# Designing a minibinder for a HotDog domain

A tryptophan stands out from a glycine-rich helix on the target, a HotDog ACOT-type domain-containing protein from Sphingomonadales. Beside that helix runs the edge of a beta sheet. The starting design, a 69-residue minibinder, pairs its strand with this edge and lays its fourth helix against the target helix.

Target sequence: MSGPVTATLVLPENANLHGGAFGGWIMGQGDIAAGIAGRRHAGPCVTKAVNELVFLAALRVGDVFMIEAEVEEERRTSFTLALSGVREDESGTREQVLTARFTMVCIDKDGRPRPLRGS

Starting binder sequence: NNYLYINIDIEEVLKDPDFQEVYKEFKKIKKGDSKALQKLIEKVREKFKDKEKYQKFKMVLYMLEERGR

Structure prediction before any mutation:
Amino acid sequence: MSGPVTATLVLPENANLHGGAFGGWIMGQGDIAAGIAGRRHAGPCVTKAVNELVFLAALRVGDVFMIEAEVEEERRTSFTLALSGVREDESGTREQVLTARFTMVCIDKDGRPRPLRGS
Amino acid sequence: NNYLYINIDIEEVLKDPDFQEVYKEFKKIKKGDSKALQKLIEKVREKFKDKEKYQKFKMVLYMLEERGR
């Protein structure tokens, strides 16, 4: 995967009164990025677990929140995505704000687990 | 400065009877109504004194909302 999976502008409705984005909203953006990266890697998938979710710095209104994903462990019907979230302020300065490991399960058209590689 | 370290088993949360009660209220919220979602999350915070349970429920609710449920 080259470049970020998603890039999202932090808006006032995503933040508290001090301008810091809600942690739940940040994790929701992570889940969207994981779904996109997972689909590109192995087709339709769902998030089974989120492990080692760490908020490293605050996201502020006006930041661009960019998420990258890297495939790690693969098993028969699941794989792990290592997510890294970065904020970019208006000056272009970047800072890591999120890391997490998403366990993704590949699914068939009926929503049941399937092998990563077809059969 | 680390703000939060959390591990979430999504299946475990979805099967939790307490979460299923919260989910009934979540279904009444129109998609994209962020203010209504935040009010529900505040009720969850007030109802469940267990910080870990509250955090997990909050995160799963945001996941469901962002996936367009």

Nothing here rests on binding measurements: structures and outcomes alike are computed. Every substitution is made in the binder and judged against the baseline, the best design up to that point.

## The paired strands and the neighboring helix

Problem: What is the effect of leucine in place of Tyr3, in the loop before the binder strand?

Solution: Predicted binding is about the same, so the baseline stands. Tyr3 rests on target Phe55, which the smaller leucine only grazes, and binder Gln38 also leaves target Phe22. An aromatic ring at position 3 seems dispensable.

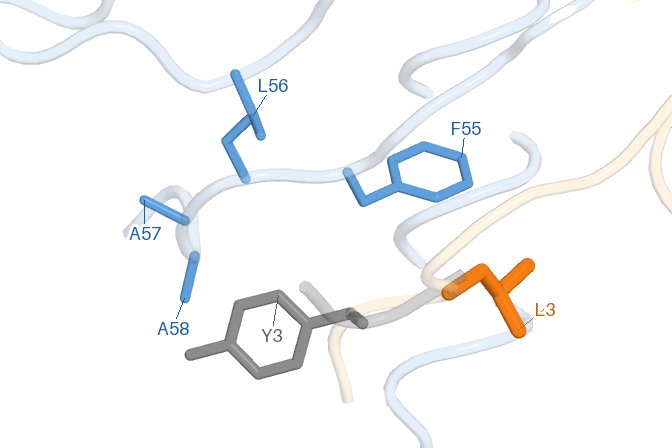
Leucine (orange) in place of Tyr3 (gray), with target Phe55, Leu56, Ala57 and Ala58 in blue. Here and below, any dashes link polar atoms that lie close in one sampled model; a bond that most other predictions lack is treated as absent in the text.

Problem: How does the binder strand fare with valine in place of Ile8?

Solution: The substitution is computed to be unfavorable and is dropped. Ile8 makes a backbone hydrogen bond with target Val50, whereas the valine design cannot be placed reliably on the target. Valine offers the same backbone groups, so its missing carbon may matter for packing.

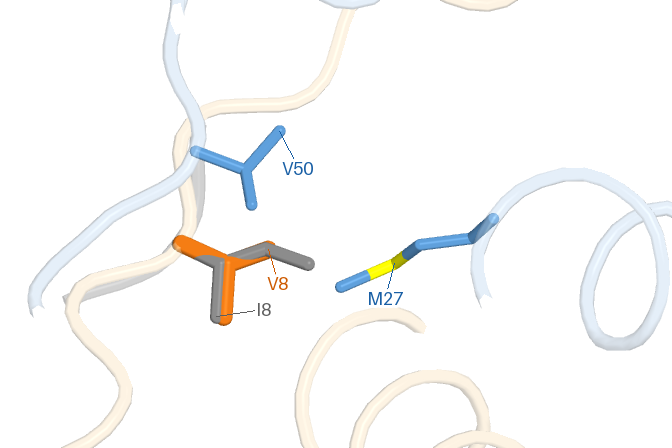
Valine in place of Ile8, with target Met27 and Val50.

Problem: What follows from histidine in place of Glu66, on the fourth helix?

Solution: The prediction hardly moves, and Glu66 stays. Glutamate lies against target Gly28 and hydrogen bonds to Gln29. Histidine keeps the Gly28 contact but trades the bond for packing on target Ile32, apparently an even exchange.

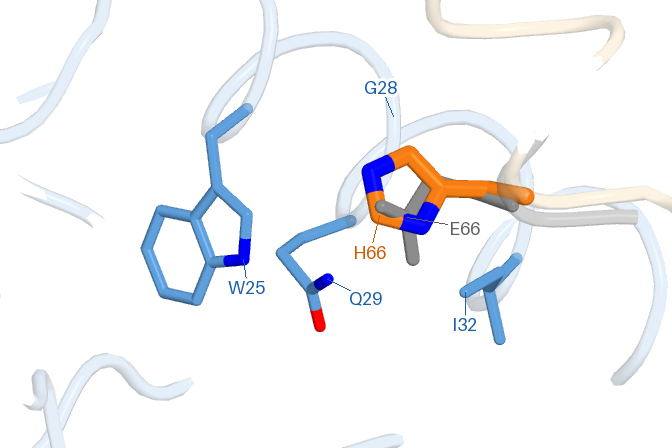
Histidine in place of Glu66, with target Trp25, Gly28, Gln29 and Ile32.

Problem: What if valine in place of Ile8 comes with glutamine in place of Ile10, on the first helix?

Solution: The pair is predicted to diminish binding greatly and is discarded. In the baseline, Ile8 bonds to the target backbone at Val50, while Ile10 bonds to it at Lys48 and leans on Thr47 and Lys48. The new design has no dependable pose. Since valine alone costs less, the polar glutamine probably adds to the damage.

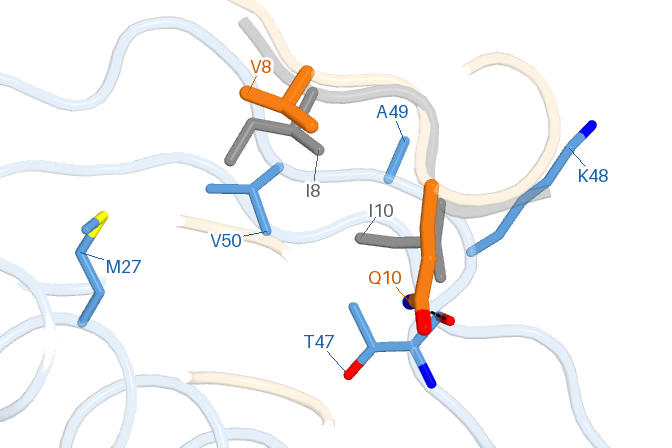
Glutamine in place of Ile10 and valine in place of Ile8, with target Met27 and Thr47 through Val50.

## Around target Leu53 and along the sheet edge

Problem: Does leucine in place of Ile6, on the binder strand, make a difference?

Solution: It is predicted to boost binding, and this design becomes the baseline. Both residues form a backbone hydrogen bond with target Leu53, but leucine also packs against that residue. The two are isomers, so the gain likely comes from shape: leucine branches one carbon farther from the backbone.

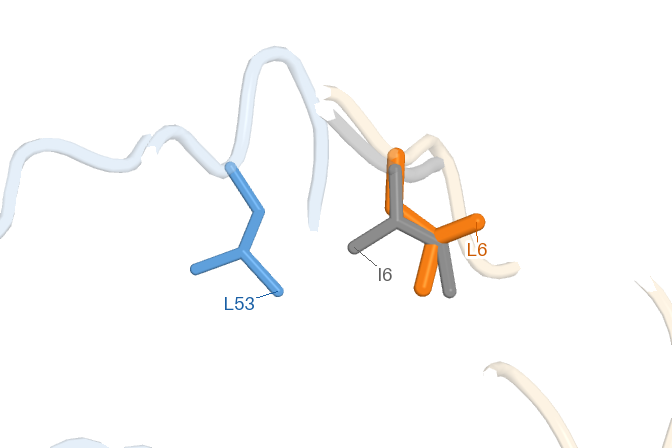
Leucine in place of Ile6, with target Leu53.

Problem: What happens with phenylalanine in place of the new Leu6?

Solution: This is computed to be unfavorable, so Leu6 remains. The ring preserves leucine's contacts with target Leu53 and reaches Phe55, and a backbone bond to target Glu52 appears. Elsewhere, binder Glu11 meets target Lys48 and binder Tyr62 meets target Phe22, while binder Glu66 leaves target Ile32. These contacts do not readily explain the loss, though the ring may be too bulky.

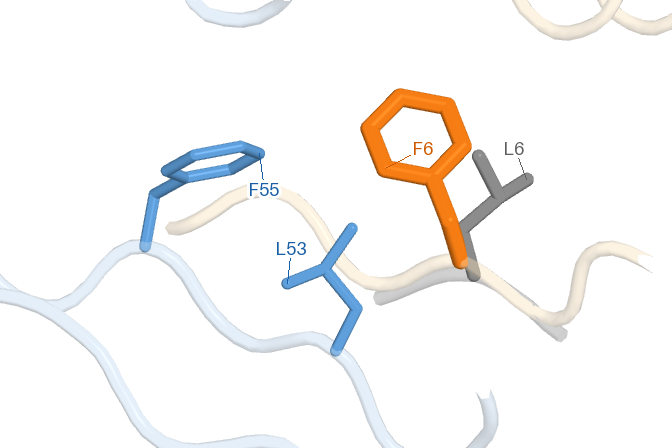
Phenylalanine in place of Leu6, with target Leu53 and Phe55.

Problem: How does a design fare with alanine in place of Leu4, on the strand, and tyrosine in place of Gln38, on the third helix?

Solution: Together they are predicted to diminish binding, and neither is kept. Leu4 packs against target Phe55 and bonds to its backbone, whereas alanine merely brushes Leu53 and Val54. Tyrosine retains glutamine's contact with target Phe22 and adds a hydrogen bond to the target backbone at Glu13. Binder Ile10 also loses target Thr47. The cost cannot be assigned to either substitution alone.

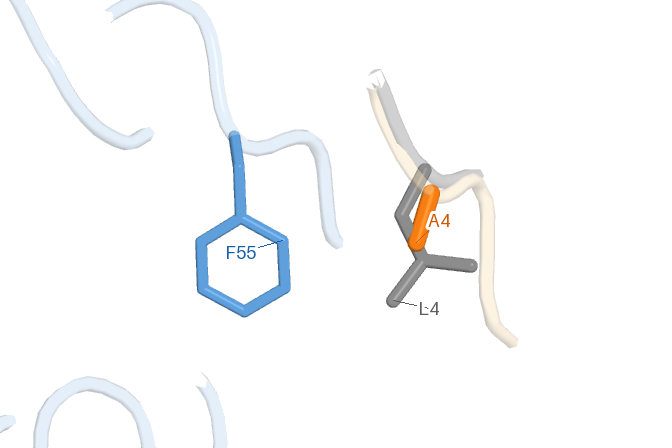
Alanine in place of Leu4, with target Phe55.

Problem: What comes of methionine in place of Ile8, on the strand, with isoleucine in place of Met63, on the fourth helix?

Solution: The exchange is computed to be unfavorable and is set aside. Met8 keeps the backbone bond to target Val50 and adds packing on Met27 and Val50, while binder Asp9 gains a salt bridge to target Lys48. Ile63 still touches target Met27 and Asp31 but no longer Thr47. That shorter reach, or methionine's flexibility in the strand, might outweigh the gains.

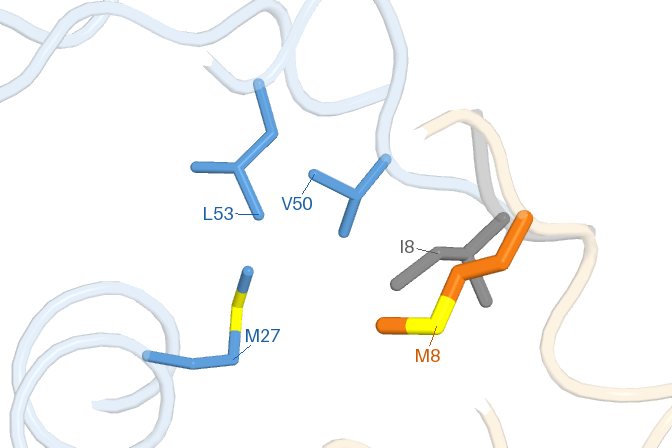
Methionine in place of Ile8, with target Met27, Val50 and Leu53.

Problem: What does glutamate in place of Ile10 do on the first helix?

Solution: It is predicted to diminish binding sharply, and Ile10 stays. Where isoleucine sits against target Thr47 and Lys48, glutamate leaves the binder without a trustworthy placement. A nearby lysine does not guarantee a salt bridge. Its long side chain also offers a hydrocarbon surface, and this position appears to need nonpolar packing.

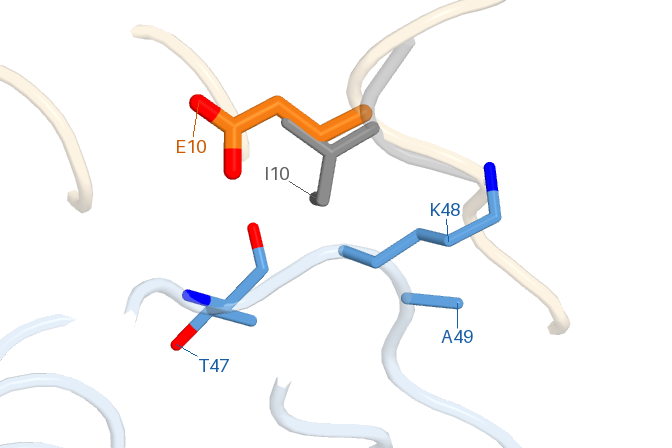
Glutamate in place of Ile10, with target Thr47, Lys48 and Ala49.

## The glycine-rich helix and the strand beside it

Problem: What does glutamate in place of Lys58 do on the fourth helix?

Solution: The substitution is computed to be favorable and joins Leu6 in the baseline. Lys58 has no lasting contact with the target, but glutamate settles against target Gly24. That glycine lies near the start of a helix, where free backbone NH groups often welcome a negative charge, a plausible reason for the gain.

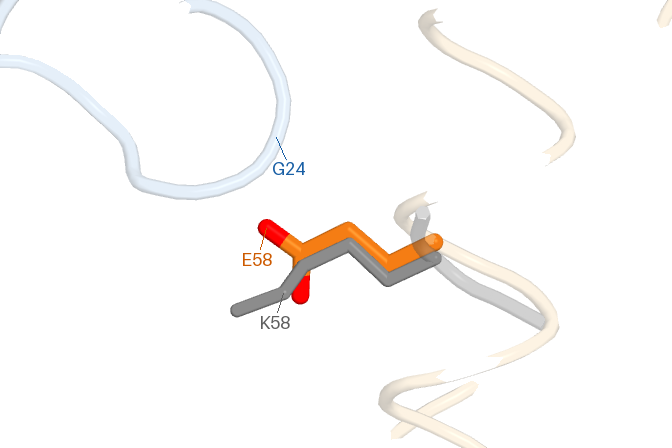
Glutamate in place of Lys58, with target Gly24.

Problem: How does the strand respond to methionine in place of Leu4?

Solution: Predicted binding is essentially unchanged, and Leu4 is retained. Methionine gives up leucine's packing and backbone bond with target Phe55 and only skims Leu53 and Val54. This suggests that the contacts at this end of the binder strand contribute little.

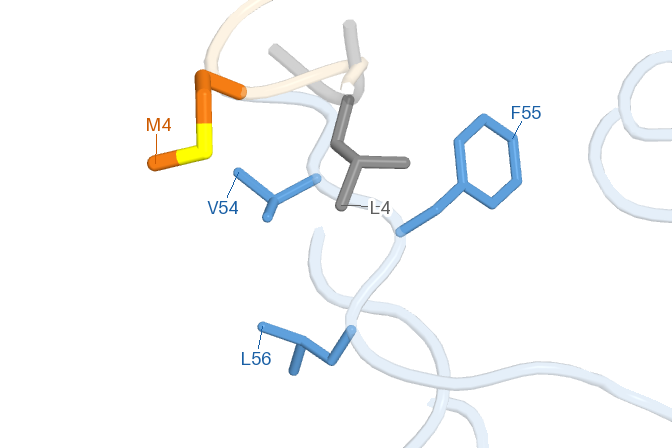
Methionine in place of Leu4, with target Val54, Phe55 and Leu56.

Problem: What is the result of valine in place of Leu6, farther along the strand?

Solution: Valine is predicted to diminish binding, so the baseline holds. It keeps the contacts with target Leu53 and adds a backbone bond to Glu52, while binder Met59 shifts from target Gly23 to Leu53. The contacts give no clear cause. With isoleucine and phenylalanine also trailing leucine, the position seems to prefer medium size without a branch next to the backbone.

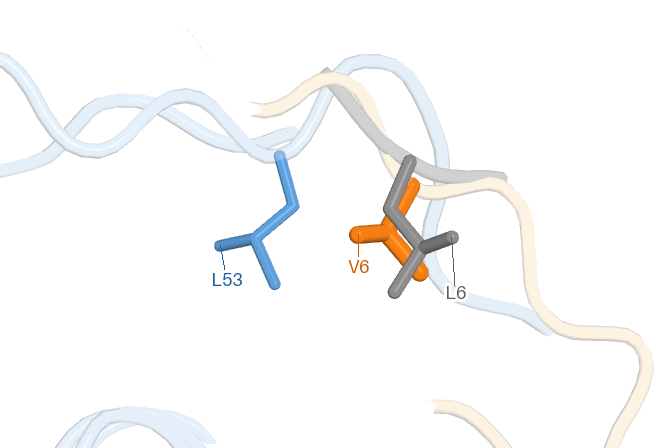
Valine in place of Leu6, with target Leu53.

Problem: Does isoleucine in place of Glu66, on the fourth helix, alter the prediction?

Solution: It is computed to be roughly neutral and is not adopted. Isoleucine covers target Gly28 and Ile32, as glutamate does in this baseline, but cannot hydrogen bond to Gln29 through its side chain. As with histidine, that bond looks replaceable.

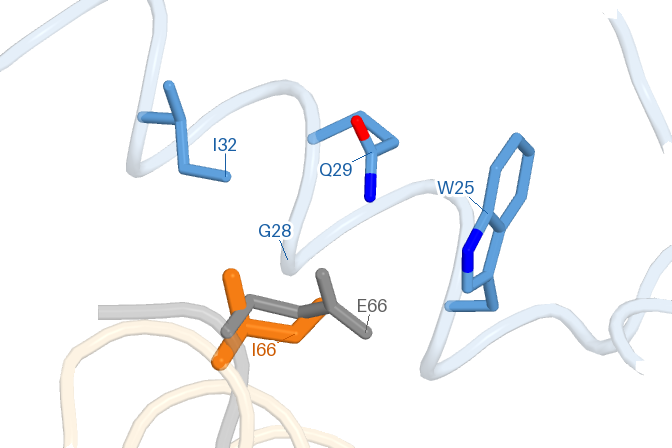
Isoleucine in place of Glu66, with target Trp25, Gly28, Gln29 and Ile32.

Problem: What about leucine in place of Ser34, on the third helix, together with methionine in place of Glu66?

Solution: The pair is predicted to boost binding, and both enter the baseline. Position 34 has only glancing contact with target Glu13, before and after. Met66 gives up the bond to target Gln29, keeps Gly28 and Ile32, and reaches Trp25. A flexible, sulfur-bearing chain suits an aromatic face and may explain the gain, but neither substitution is tested alone.

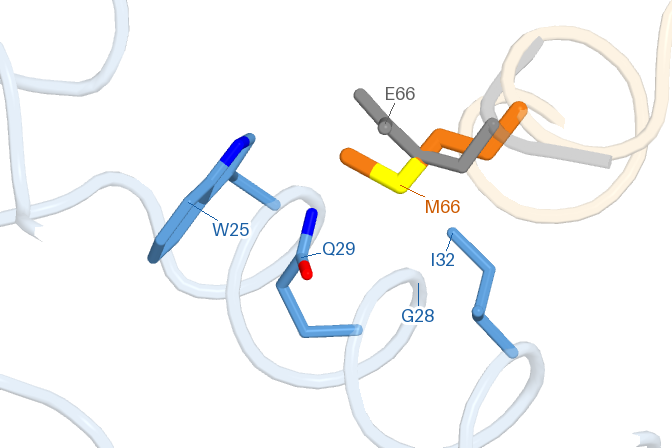
Methionine in place of Glu66, with target Trp25, Gly28, Gln29 and Ile32.

Problem: How does the fourth helix fare with isoleucine in place of Met59?

Solution: This design is computed to be unfavorable, and Met59 stays. Methionine spans the target helix and strand, touching Gly23, Met27 and Phe55, while isoleucine reaches only Met27. Binder Glu58 loses its packing on target Gly24 and the hydrogen bond it now makes to that backbone. Binder Gln38 moves from target Phe22 to Leu17 and Ala21, and binder Ile41 also meets Ala21. The shorter, branched chain probably cannot fill the same gap.

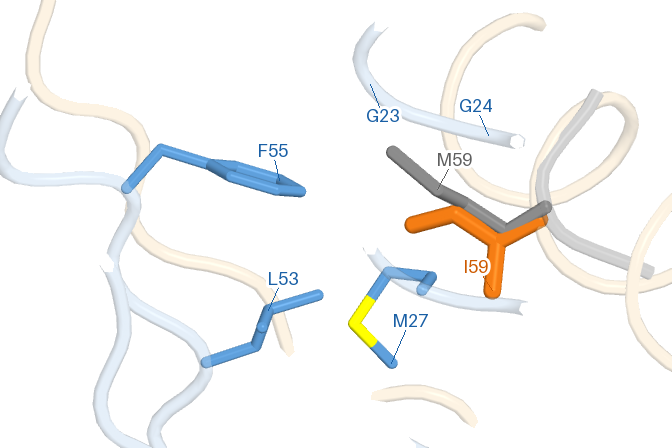
Isoleucine in place of Met59, with target Gly23, Gly24, Met27, Leu53 and Phe55.

## From target Lys48 across to Phe22 and Phe55

Problem: What happens with leucine in place of Asp9, at the end of the binder strand?

Solution: It is computed to be strongly unfavorable and is dropped. Asp9 makes only faint contact with target Lys48 and Ala49, yet the leucine design finds no reliable position on the target. Direct contacts do not account for this. Aspartate often caps the start of a helix, so it may support the binder's own shape just before Ile10.

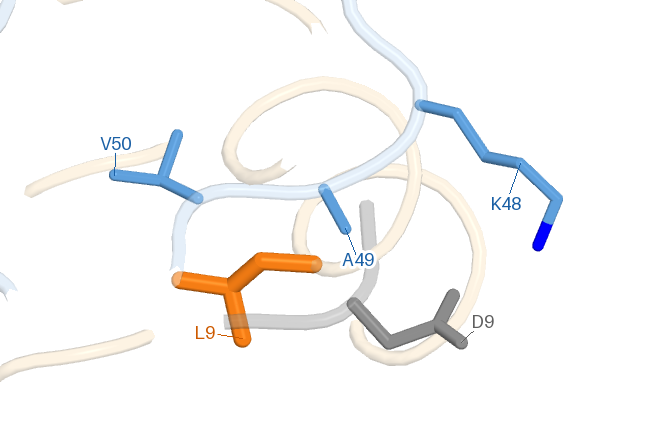
Leucine in place of Asp9, overlaid on the earlier design's pose, with target Lys48, Ala49 and Val50.

Problem: What is the effect of leucine in place of Ile10, on the first helix?

Solution: Predicted binding stays level, and Ile10 is kept. Leucine reproduces the packing on target Thr47 and Lys48 and the backbone bond to Lys48. Set beside the glutamate and glutamine designs, this suggests that nonpolar character matters here more than branching.

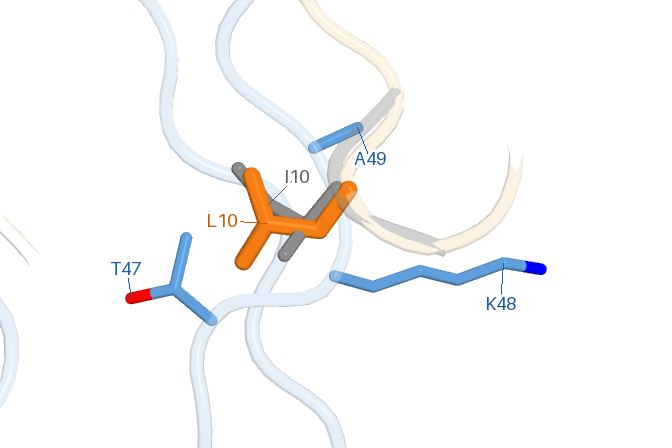
Leucine in place of Ile10, with target Thr47, Lys48 and Ala49.

Problem: What follows from leucine in place of Gln38, on the third helix?

Solution: The substitution is predicted to diminish binding and is not carried forward. Both side chains lie against target Phe22, and binder Leu34 even gains packing on target Glu13. The contacts leave the loss unexplained.

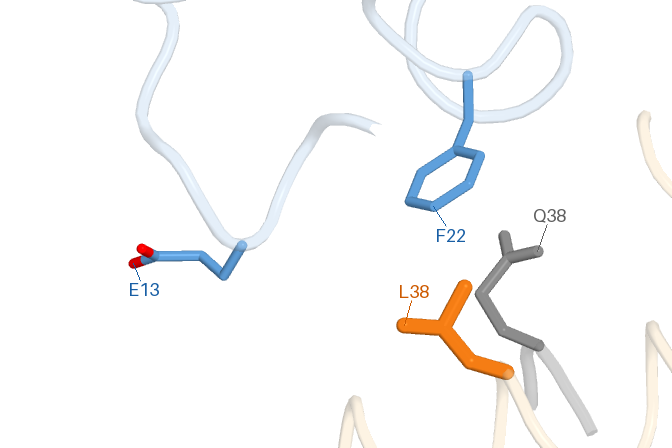
Leucine in place of Gln38, with target Glu13 and Phe22.

Problem: What comes of tryptophan in place of Tyr5, on the strand, with asparagine in place of Met59, on the fourth helix?

Solution: The combination is computed to be highly unfavorable, leaving the baseline as it is. Tryptophan covers target Glu52 and Val54 just as tyrosine does. Asparagine keeps target Met27 but loses Gly23 and Phe55. Binder Glu58 again lets go of target Gly24, although binder Met66 gains target Gln29. The resemblance to the Ile59 design points to the short, polar asparagine, but tryptophan may share the responsibility.

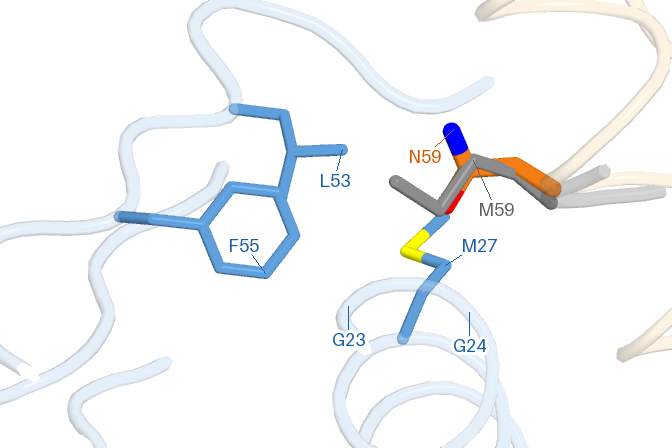
Asparagine in place of Met59, with target Gly23, Gly24, Met27, Leu53 and Phe55.

## The whole interface

The best design carries leucine in place of Ile6, leucine in place of Ser34, glutamate in place of Lys58 and methionine in place of Glu66. Together they are predicted to boost binding greatly over the start, and the interface is modelled with confidence.

Final binder sequence: NNYLYLNIDIEEVLKDPDFQEVYKEFKKIKKGDLKALQKLIEKVREKFKDKEKYQKFEMVLYMLEMRGR

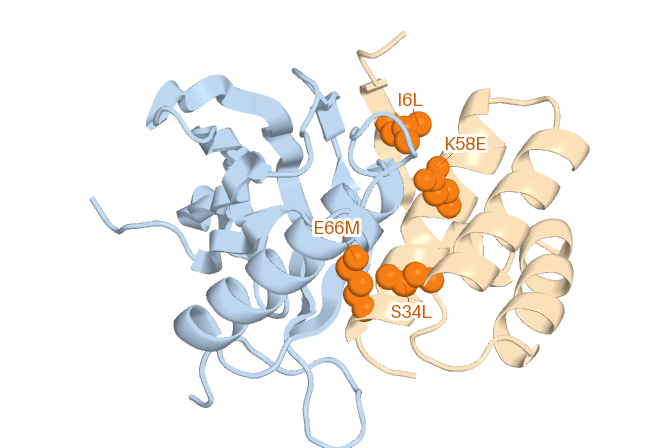
The final complex, with the target pale blue, the binder pale orange and the side chains that differ from the start as orange spheres.

Along the sheet edge, the predictions favor a binder whose backbone pairs with target Lys48, Val50, Glu52 and Leu53. They prefer leucine at binder position 6 to isoleucine, valine or phenylalanine, and isoleucine at 8 to valine. Position 10 accepts isoleucine or leucine, while glutamate there and leucine in place of Asp9 are among the clearest things to avoid. Positions 3 and 4 tolerate some variation among large hydrophobic side chains.

Against the target helix, the predictions favor glutamate at binder position 58, facing target Gly24, and a long, flexible methionine at 59, bridging to target Phe55. Designs with shorter side chains at 59 fare worse. Binder Tyr62 on target Trp25, binder Met63 on target Met27 and the salt bridge from binder Arg67 to target Asp31 are present in both the starting and final designs, though none is tested alone. Glutamine is preferred to leucine at binder position 38. Position 66 accepts varied chemistry, and the most favorable prediction, obtained together with Leu34, has a methionine there reaching the target's Trp25.